Antibody Fv design against an ORF6N domain-containing protein

The target is an ORF6N domain-containing protein from Enterobacterales.

Target sequence: MPVLEWLGVRVVTTETLARGYGTETIRIRQNHHENKVRFVEGKHFFKVIGDELKNLRVALNYSQNPVSPKARSLILWTERGAARHAKMLETDQ

Starting Fv, with heavy chain (HC) and light chain (LC) each numbered sequentially: VH: QVQLVQSGAEVKKPGASVKVSCKASGYTFTDHYMHWVRQAPGQRLEWMGDIDPDNGVIGYNQKFKGRVTITRDTSASTAYMELSSLRSEDTAVYYCARGDNVYFYSWGQGTLVTVSS VL: DIVMTQSPLSLPVTPGEPASISCRSRQSDPYDPENAEYAWYLQKPGQSPQLLIYKLSNRFSGVPDRFSGSGSGTDFTLKISRVEAEDVGVYYCFQSDNDSLTFGGGTKLEIK

Folding the sequences together gives this model.
């Protein structure tokens, strides 16, 4: 199965991350927002909008990570970002 | 030079429909989103919807879903917005705007639509 | 739905003085503030709107460096370091989410 990459880095969508952790996407989004200073763009996540998102849709479909054609932005989580979410969600329980 | 030239002012009665055109030039029409934004007198700007002319995918503001139809003709480099079941509160200037799926980079001159009995 | 509240509604300024316009957004469900995008538009008298600031703080092409944007959370600010006569008009804050694009109520900047 093709791996989704952004700027040469393996990434996953919030939906894939939530599914992998057995939680809802809202929990991932809330955790990111409430701990914003602990998540660094370029290190833990990338935010893709505009023409870059339009161009990324081919890769999203090919990697079987489809996103609504109406989506206006997309957060892509790196391995470091995913691991940080997992750690915080465990301690928050 | 990017230009968006809109069709002229319209006067309509309640219950009618209006279709505003926006002819684009100075760029490749299918490379950018086209948005529709209106402004009632003395009121804020209100986004109505958009279209990606490359694939025809449309986003509508939920407020207007069911009354607004956004289309395009790529051979004419023209976008259209049709608003049906007009009411007096639909009196506004209607703008087209070229951009990406978030931001509006270039705007048409606006089309005044007046709805009166 | 996003609710955008701007202040002040009217801003009379002496040329050469600074100006500051504030905007606060309030999202309804679903909660997704980190996917939001923020901008400022200016509508000069008798003209169509124009983009000033995108991605919260980036000046659009041709916008003078006296304009700056900043923000934290759902509060964001447009500042003009030294107001010039050509800056008169109505300033609109703007926020996106995946479902909608929403403008604030506007701040009318006037020379006093």
């Amino acid at each position: 199965m093709p791996v989704l990459e952004w700027l040469g880095v393996r990434v996953v969508t919030t939906e894939t991350l939530a599914r992998g952790y057995g939680t809802e996407t809202i929990r991932i989004r809330q955790n990111h927002h409430e701990n914003k200073v602990r998540f660094v763009e370029g290190k833990h996540f990338f935010k893709v909008i505009g023409d870059e998102l339009k161009n990324l849709r081919v890769a999203l479909n090919y990697s079987q990570n489809p996103v609504s054609p109406k989506a206006r932005s997309l957060i892509l989580w790196t391995e470091r970002g995913a691991a940080r979410h997992a750690k915080m969600l465990e301690t928050d329980q | 030079q990017v230009q968006l030239v809109q069709s002229g002012a319209e006067v309509k009665k309640p219950g009618a429909s209006v279709k505003v055109s926006c002819k684009a030039s100075g760029y490749t029409f299918t490379d950018h989103y086209m948005h529709w934004v209106r402004q009632a007198p003395g009121q804020r700007l209100e986004w109505m919807g958009d279209i990606d002319p490359d694939n025809g995918v449309i986003g509508y503001n939920q407020k207007f879903k069911g009354r607004v139809t956004i289309t395009r003709d790529t051979s004419a480099s023209t976008a259209y917005m049709e608003l049906s079941s007009l009411r007096s509160e639909d009196t506004a200037v209607y703008y087209c705007a070229r951009g990406d799926n978030v931001y509006f980079y270039s705007w048409g001159q606006g089309t005044l639509v007046t709805v009166s009995s | 739905d996003i609710v955008m509240t701007q202040s002040p509604l009217s801003l009379p300024v002496t040329p050469g003085e600074p100006a500051s316009i504030s905007c606060r957004s309030r999202q309804s469900d679903p909660y997704d503030p980190e996917n939001a995008e923020y901008a400022w538009y200016l509508q000069k008298p008798g003209q169509s709107p124009q983009l000033l600031i995108y991605k919260l703080s980036n000046r659009f092409s041709g916008v003078p460096d006296r304009f700056s944007g900043s923000g934290s959370g759902t509060d964001f600010t447009l500042k003009i370091s030294r107001v010039e006569a050509e800056d008169v008009g109505v300033y609109y804050c703007f926020q996106s989410d995946n479902d909608s694009l929403t403008f604030g109520g506007g701040t009318k900047l006037e020379i006093k």

All structures and binding outcomes here are computed predictions, not laboratory measurements.

Step 1. Does the LC Y31L variant gain or lose affinity compared with the starting design? Prediction: It gains affinity and becomes the baseline. In CDR-L1, the tyrosine rests against target Q30 and H33 and hydrogen-bonds to H33, whereas the leucine only grazes target I26 and R29. A smaller side chain may sit more easily beside this helix, but the contacts alone do not explain the gain.

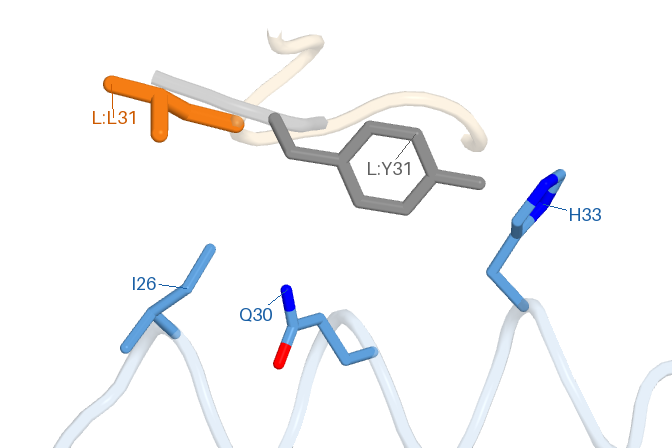
LC Y31L, with the old side chain in gray, the new one in orange, and target I26, Q30 and H33 in blue. In every panel, a dashed line is a polar contact in that particular model; the description keeps to bonds found in a majority of the models.

Step 2. Tighter or looser binding after LC N35D? Prediction: Looser, so the baseline stands. The asparagine, in CDR-L1, hydrogen-bonds through its backbone to target S73. The aspartate makes only faint contact with target K47 and S73, and LC D32 stops packing against target R29. An added negative charge may unsettle this already acidic loop, at least with its present neighbors.

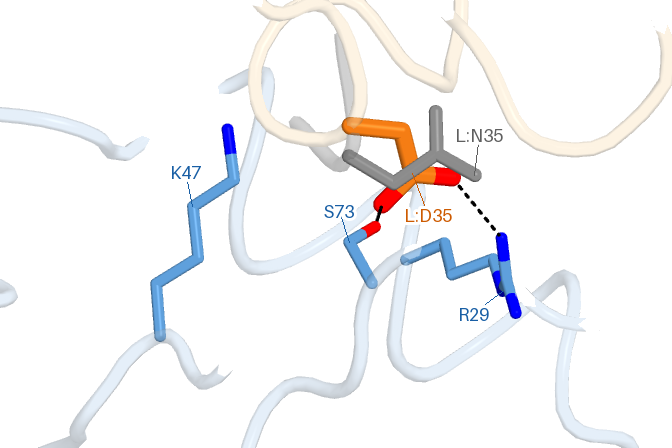
LC N35D with target R29, K47 and S73.

Step 3. Is binding to the target lower or higher after LC P33E? Prediction: Higher, and the replacement joins the baseline. The CDR-L1 proline lies against target H33, while the glutamate forms a salt bridge with target K36. LC L31 also settles onto target R29 and Q30, although LC D32 and E34 give up some contacts with the same helix. The new charge pair and a freer backbone plausibly outweigh those losses.

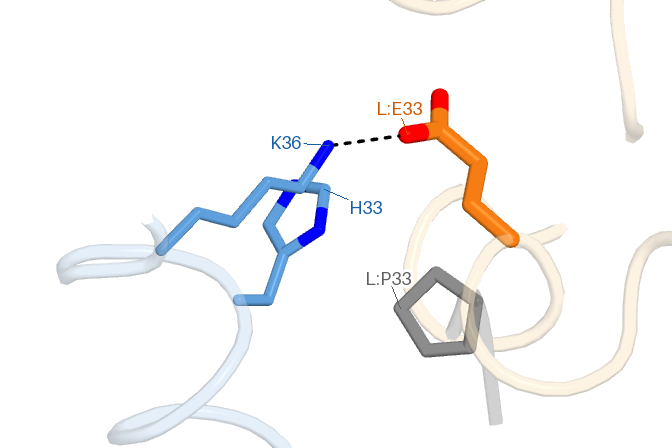
LC P33E with target H33 and K36.

Step 4. Could LC D97H give the binder a tighter hold on the target? Prediction: No, a far looser hold, and the aspartate stays. This CDR-L3 residue only brushes target R72, and the histidine finds no lasting partner. Elsewhere, LC N98 loses its hydrogen bond to the target R72 backbone, and LC E34 loses a salt bridge with target R29. New salt bridges from LC D29 and D99 apparently do not compensate, suggesting that LC D97 helps position other residues.

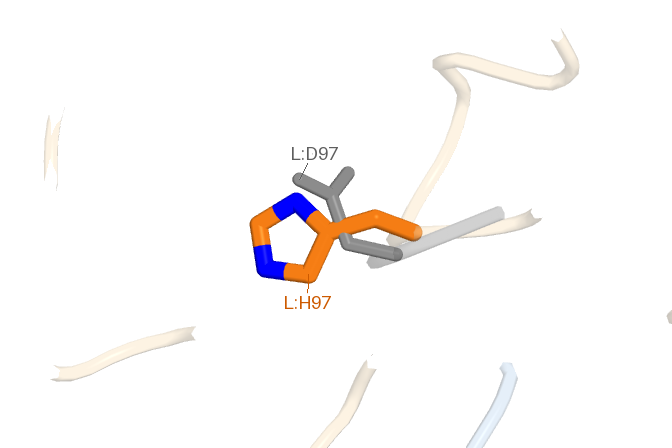
LC D97H, with no target residue near enough to be drawn.

Step 5. Up, down, or flat: how does HC D100R affect binding? Prediction: Down, leaving the baseline unchanged. The CDR-H3 aspartate sits against target G50. Arginine might seem a good partner for nearby target D51, yet it hardly meets that residue. HC H32 and Y33 pick up contacts, but HC N101 loses its hold on target A71 and R72, which may be the greater cost.

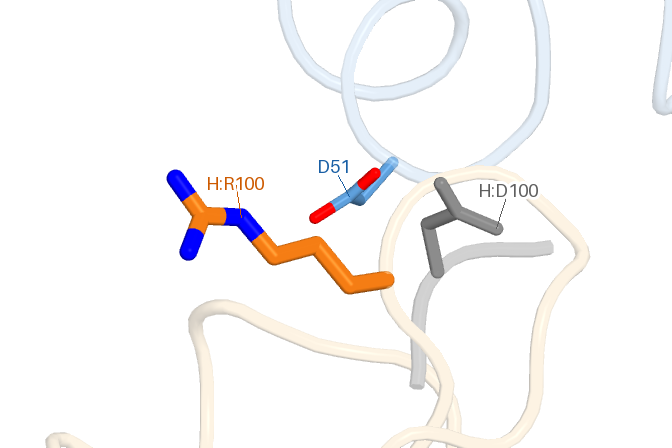
HC D100R with target D51, the old binder laid onto the new pose.

Step 6. Does the LC P30S/L31G/A36W/E37L variant gain or lose affinity compared with the baseline? Prediction: It loses a great deal and is dropped. In the baseline CDR-L1, LC P30 skims target H33, and LC L31 covers target I26, R29, Q30 and H33. The LC A36 backbone hydrogen-bonds to target K47, while LC E37 pairs with that lysine's charge and touches target I49. The variant cannot be placed reliably on the target. Lost packing, lost charge and added bulk could all contribute, but no single replacement can be blamed.

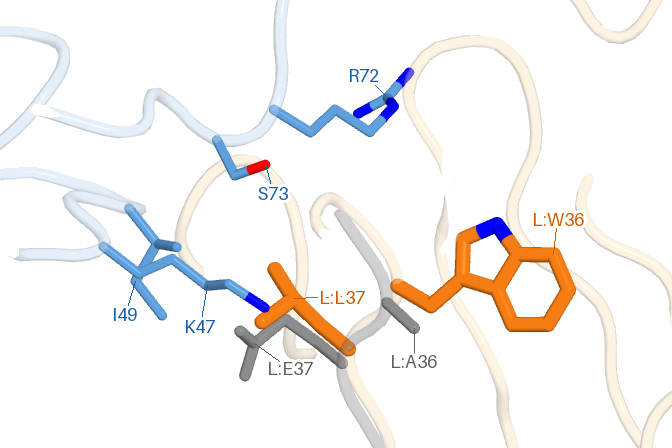
LC A36W/E37L with target K47, I49, R72 and S73.

Step 7. Tighter or looser binding after LC N98W? Prediction: Much looser, so the asparagine remains. From CDR-L3, its side chain hydrogen-bonds to the backbone of target R72 and S73. Tryptophan leans on target A71 and keeps a backbone-to-backbone bond with R72, but the side-chain bonds disappear, as does the packing of HC N101 against target R72. A small polar amide seems to suit this exposed backbone better than a large ring.

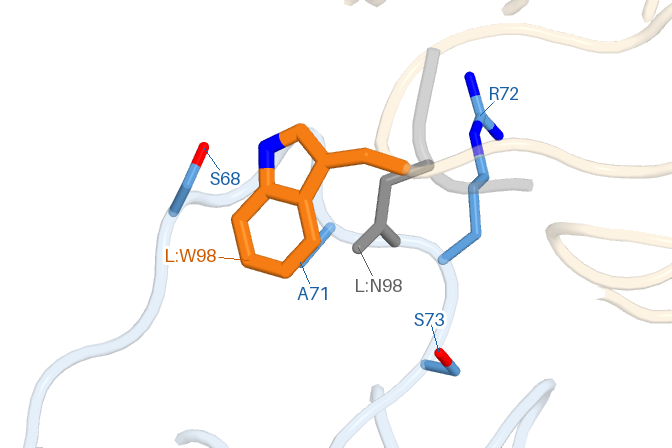
LC N98W with target S68, A71, R72 and S73.

Step 8. Is binding to the target lower or higher after LC L101I? Prediction: Neither; it is essentially the same, and the baseline keeps leucine. Either side chain at this CDR-L3 position rests against target R72. The LC D97 backbone adds a hydrogen bond to that arginine without evident benefit. The site appears to tolerate a change of branching when size and hydrophobicity are preserved.

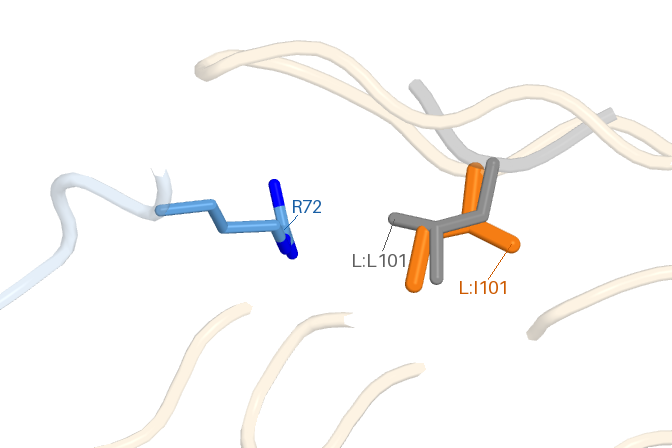
LC L101I with target R72.

Step 9. Could HC D50K give the binder a tighter hold on the target? Prediction: No, a much looser hold, and the replacement is discarded. The CDR-H2 aspartate forms a salt bridge with target R72. With lysine, no dependable bound arrangement emerges, so its contacts are unknown. The likely cause is that reversing the charge turns attraction into repulsion at an arginine both chains engage.

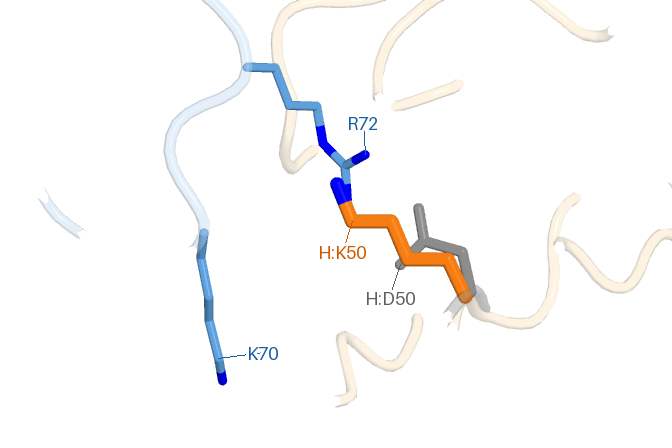
HC D50K with target K70 and R72, the variant laid onto the earlier design's pose.

Step 10. Up, down, or flat: how does LC E34N affect binding? Prediction: Down, so the baseline holds. The CDR-L1 glutamate lies along target R29 and forms a salt bridge with it. Asparagine keeps the backbone hydrogen bond to target K47 but touches target H32 instead of R29, and LC L31, E37 and N98 also shed contacts. The short, neutral amide seems to surrender the charge pair while offering little packing in return.

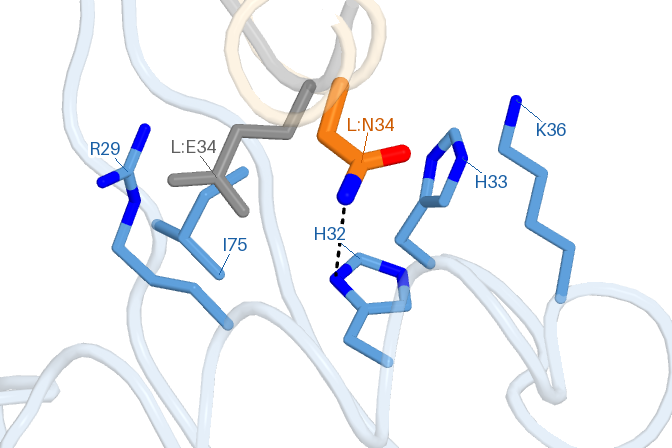
LC E34N with target R29, H32, H33, K36 and I75.

Step 11. Does the variant combining HC G56N/N101S and LC E34L/N35D gain or lose affinity compared with the baseline? Prediction: It gains affinity, and all four replacements carry forward. LC L34 gives up the glutamate's salt bridge but nestles against target R29, H32 and H33. LC D35 now pairs with target R29, as LC D32 ceases to, and keeps a hydrogen bond to target S73. In CDR-H3, HC S101 retains only the asparagine's backbone bond to target R72, while HC position 56, in CDR-H2, has no stable contact before or after. This step cannot apportion credit, though removing the neighboring negative charge may explain why LC N35D is accommodated here and not in step 2.

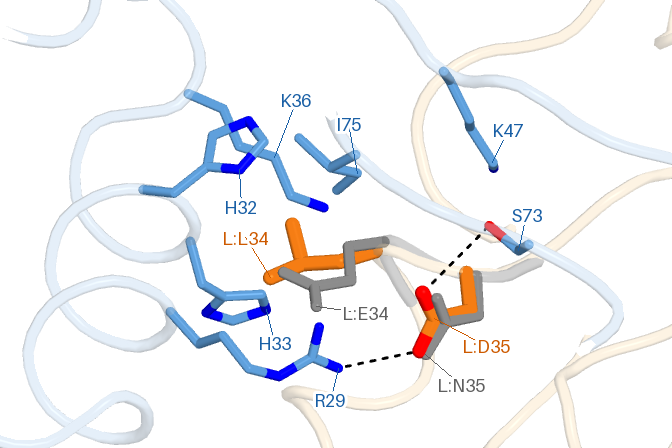
LC E34L/N35D with target R29, H32, H33, K36, K47, S73 and I75.

Step 12. Tighter or looser binding after HC Y33F with LC P30I/L34Y/N98T? Prediction: Far looser, and none is kept. In the baseline, HC Y33 of CDR-H1 only just reaches target P69, and the LC P30 backbone hydrogen-bonds to target H33. LC L34 fits against the target helix, and LC N98 bonds to the backbone of target R72 and S73. The variant's position on the target is too uncertain to assign contacts. Crowding at the helix or loss of the amide's bonds is plausible, but neither is tested separately here.

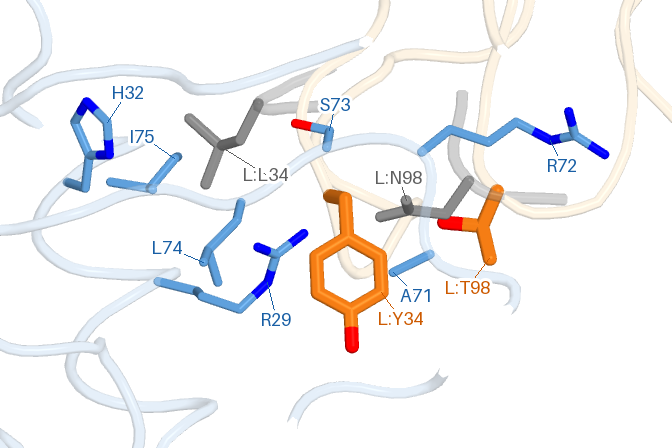
LC L34Y/N98T with target R29, H32 and A71 through I75, the variant laid onto the earlier design's pose.

Step 13. Is binding to the target lower or higher after LC L34F? Prediction: Much lower, so leucine stays. Phenylalanine still meets target H32 and H33 and preserves the backbone bond to target K47. However, it loses leucine's contact with target R29, and LC D35 no longer packs against target S73. The rigid ring may fit poorly, although these modest changes do not fully explain so large a drop.

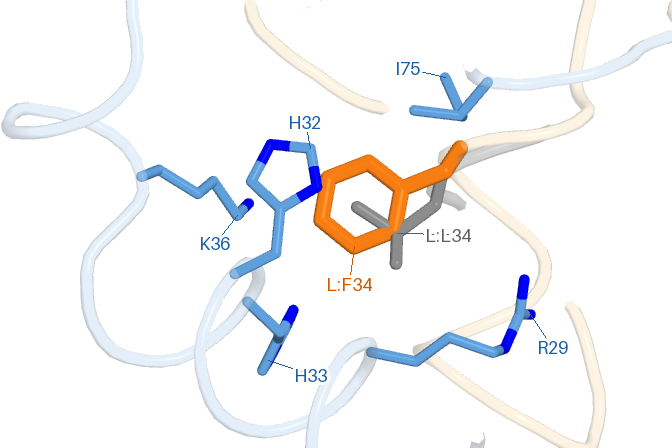
LC L34F with target R29, H32, H33, K36 and I75.

Step 14. Could LC L31T/E33D/K55W/L101W give the binder a tighter hold on the target? Prediction: No, a far looser hold, and the baseline is retained. Beforehand, LC L31 lies across target R29, Q30 and H33, and LC E33 pairs with target K36. LC K55, in CDR-L2, grazes target I49, and LC L101 presses on target R72. Afterward, the modelled complex is unreliable. The shorter side chains may fail to reach the helix, and the tryptophans may crowd the interface, but their effects cannot be separated.

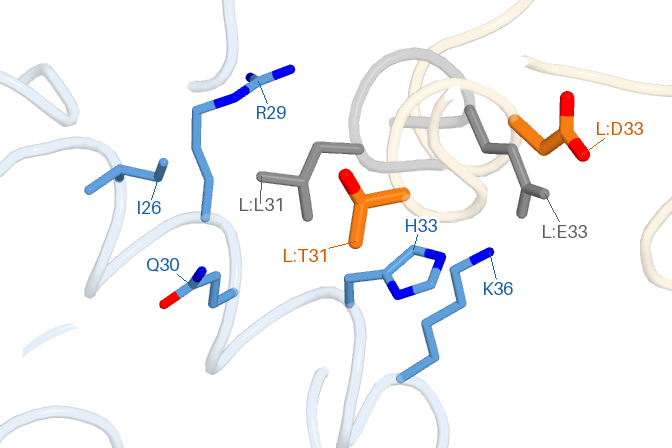
LC L31T/E33D with target I26, R29, Q30, H33 and K36, the variant laid onto the earlier design's pose.

Step 15. Up, down, or flat: how does LC L34E affect binding? Prediction: Down, and the baseline keeps leucine. The restored glutamate forms a salt bridge with target K36 and a hydrogen bond to target H33, but lacks leucine's packing against target R29 and H33. LC D32 regains its salt bridge with target R29, while LC D35 loses its hydrogen bond to target S73 and the LC N98 backbone loses its bond to target R72. This reversal isolates one replacement from step 11 and indicates that leucine itself helps in this setting, perhaps by fitting the helix without placing another negative charge beside LC D35.

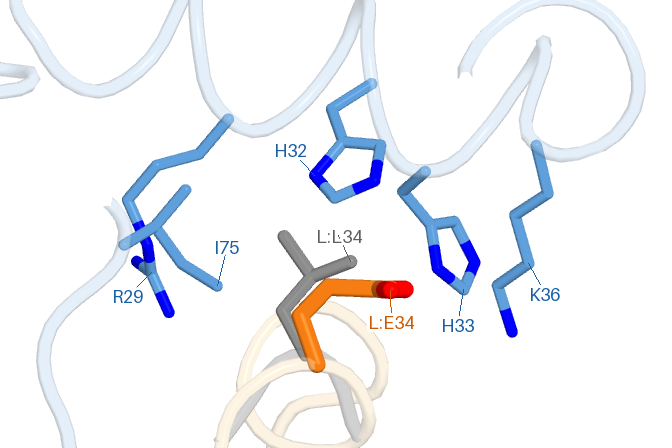
LC L34E with target R29, H32, H33, K36 and I75.

The best design overall comes from step 11 and carries HC G56N/N101S and LC Y31L/P33E/E34L/N35D. It is predicted to bind far better than the starting design, and its interface is modelled with confidence.

Final sequence: VH: QVQLVQSGAEVKKPGASVKVSCKASGYTFTDHYMHWVRQAPGQRLEWMGDIDPDNNVIGYNQKFKGRVTITRDTSASTAYMELSSLRSEDTAVYYCARGDSVYFYSWGQGTLVTVSS VL: DIVMTQSPLSLPVTPGEPASISCRSRQSDPLDELDAEYAWYLQKPGQSPQLLIYKLSNRFSGVPDRFSGSGSGTDFTLKISRVEAEDVGVYYCFQSDNDSLTFGGGTKLEIK

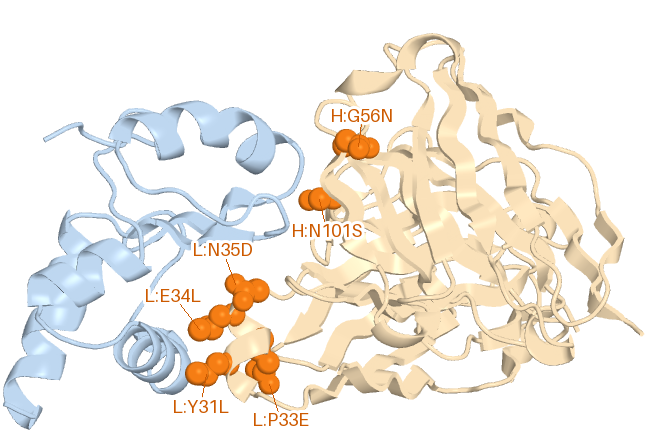
The whole final complex, with the target in pale blue, the binder in pale orange, and side chains that differ from the start as orange spheres.

What does this target want from a binder? The predictions favor enclosing target R72 with both chains: an acid at HC 50, tryptophan packing from HC 47, and leucine or isoleucine at LC 101. They also favor asparagine at LC 98 to bond with the backbone of target R72 and S73. Aspartates at LC 97 and HC 100 appear to support this arrangement indirectly.

Along the target helix from R29 to K36, the predictions favor leucines at LC 31 and 34 for packing and glutamate at LC 33 for target K36. Aspartate at LC 35 pairs with target R29 in the design with LC L34, but is disfavored when introduced alone. The final model also joins the CDR-L1 backbone and LC E37 to target K47, HC D52 to target K54, and HC V57 to target P69, though no step isolates those contacts.

The predictions argue against a positive charge at HC 50 or 100, histidine at LC 97, a bulky ring at LC 34 or 98, and asparagine or glutamate in place of LC L34. Overall, they favor acids placed to meet the target's basic residues, with medium-sized aliphatic side chains packing between them.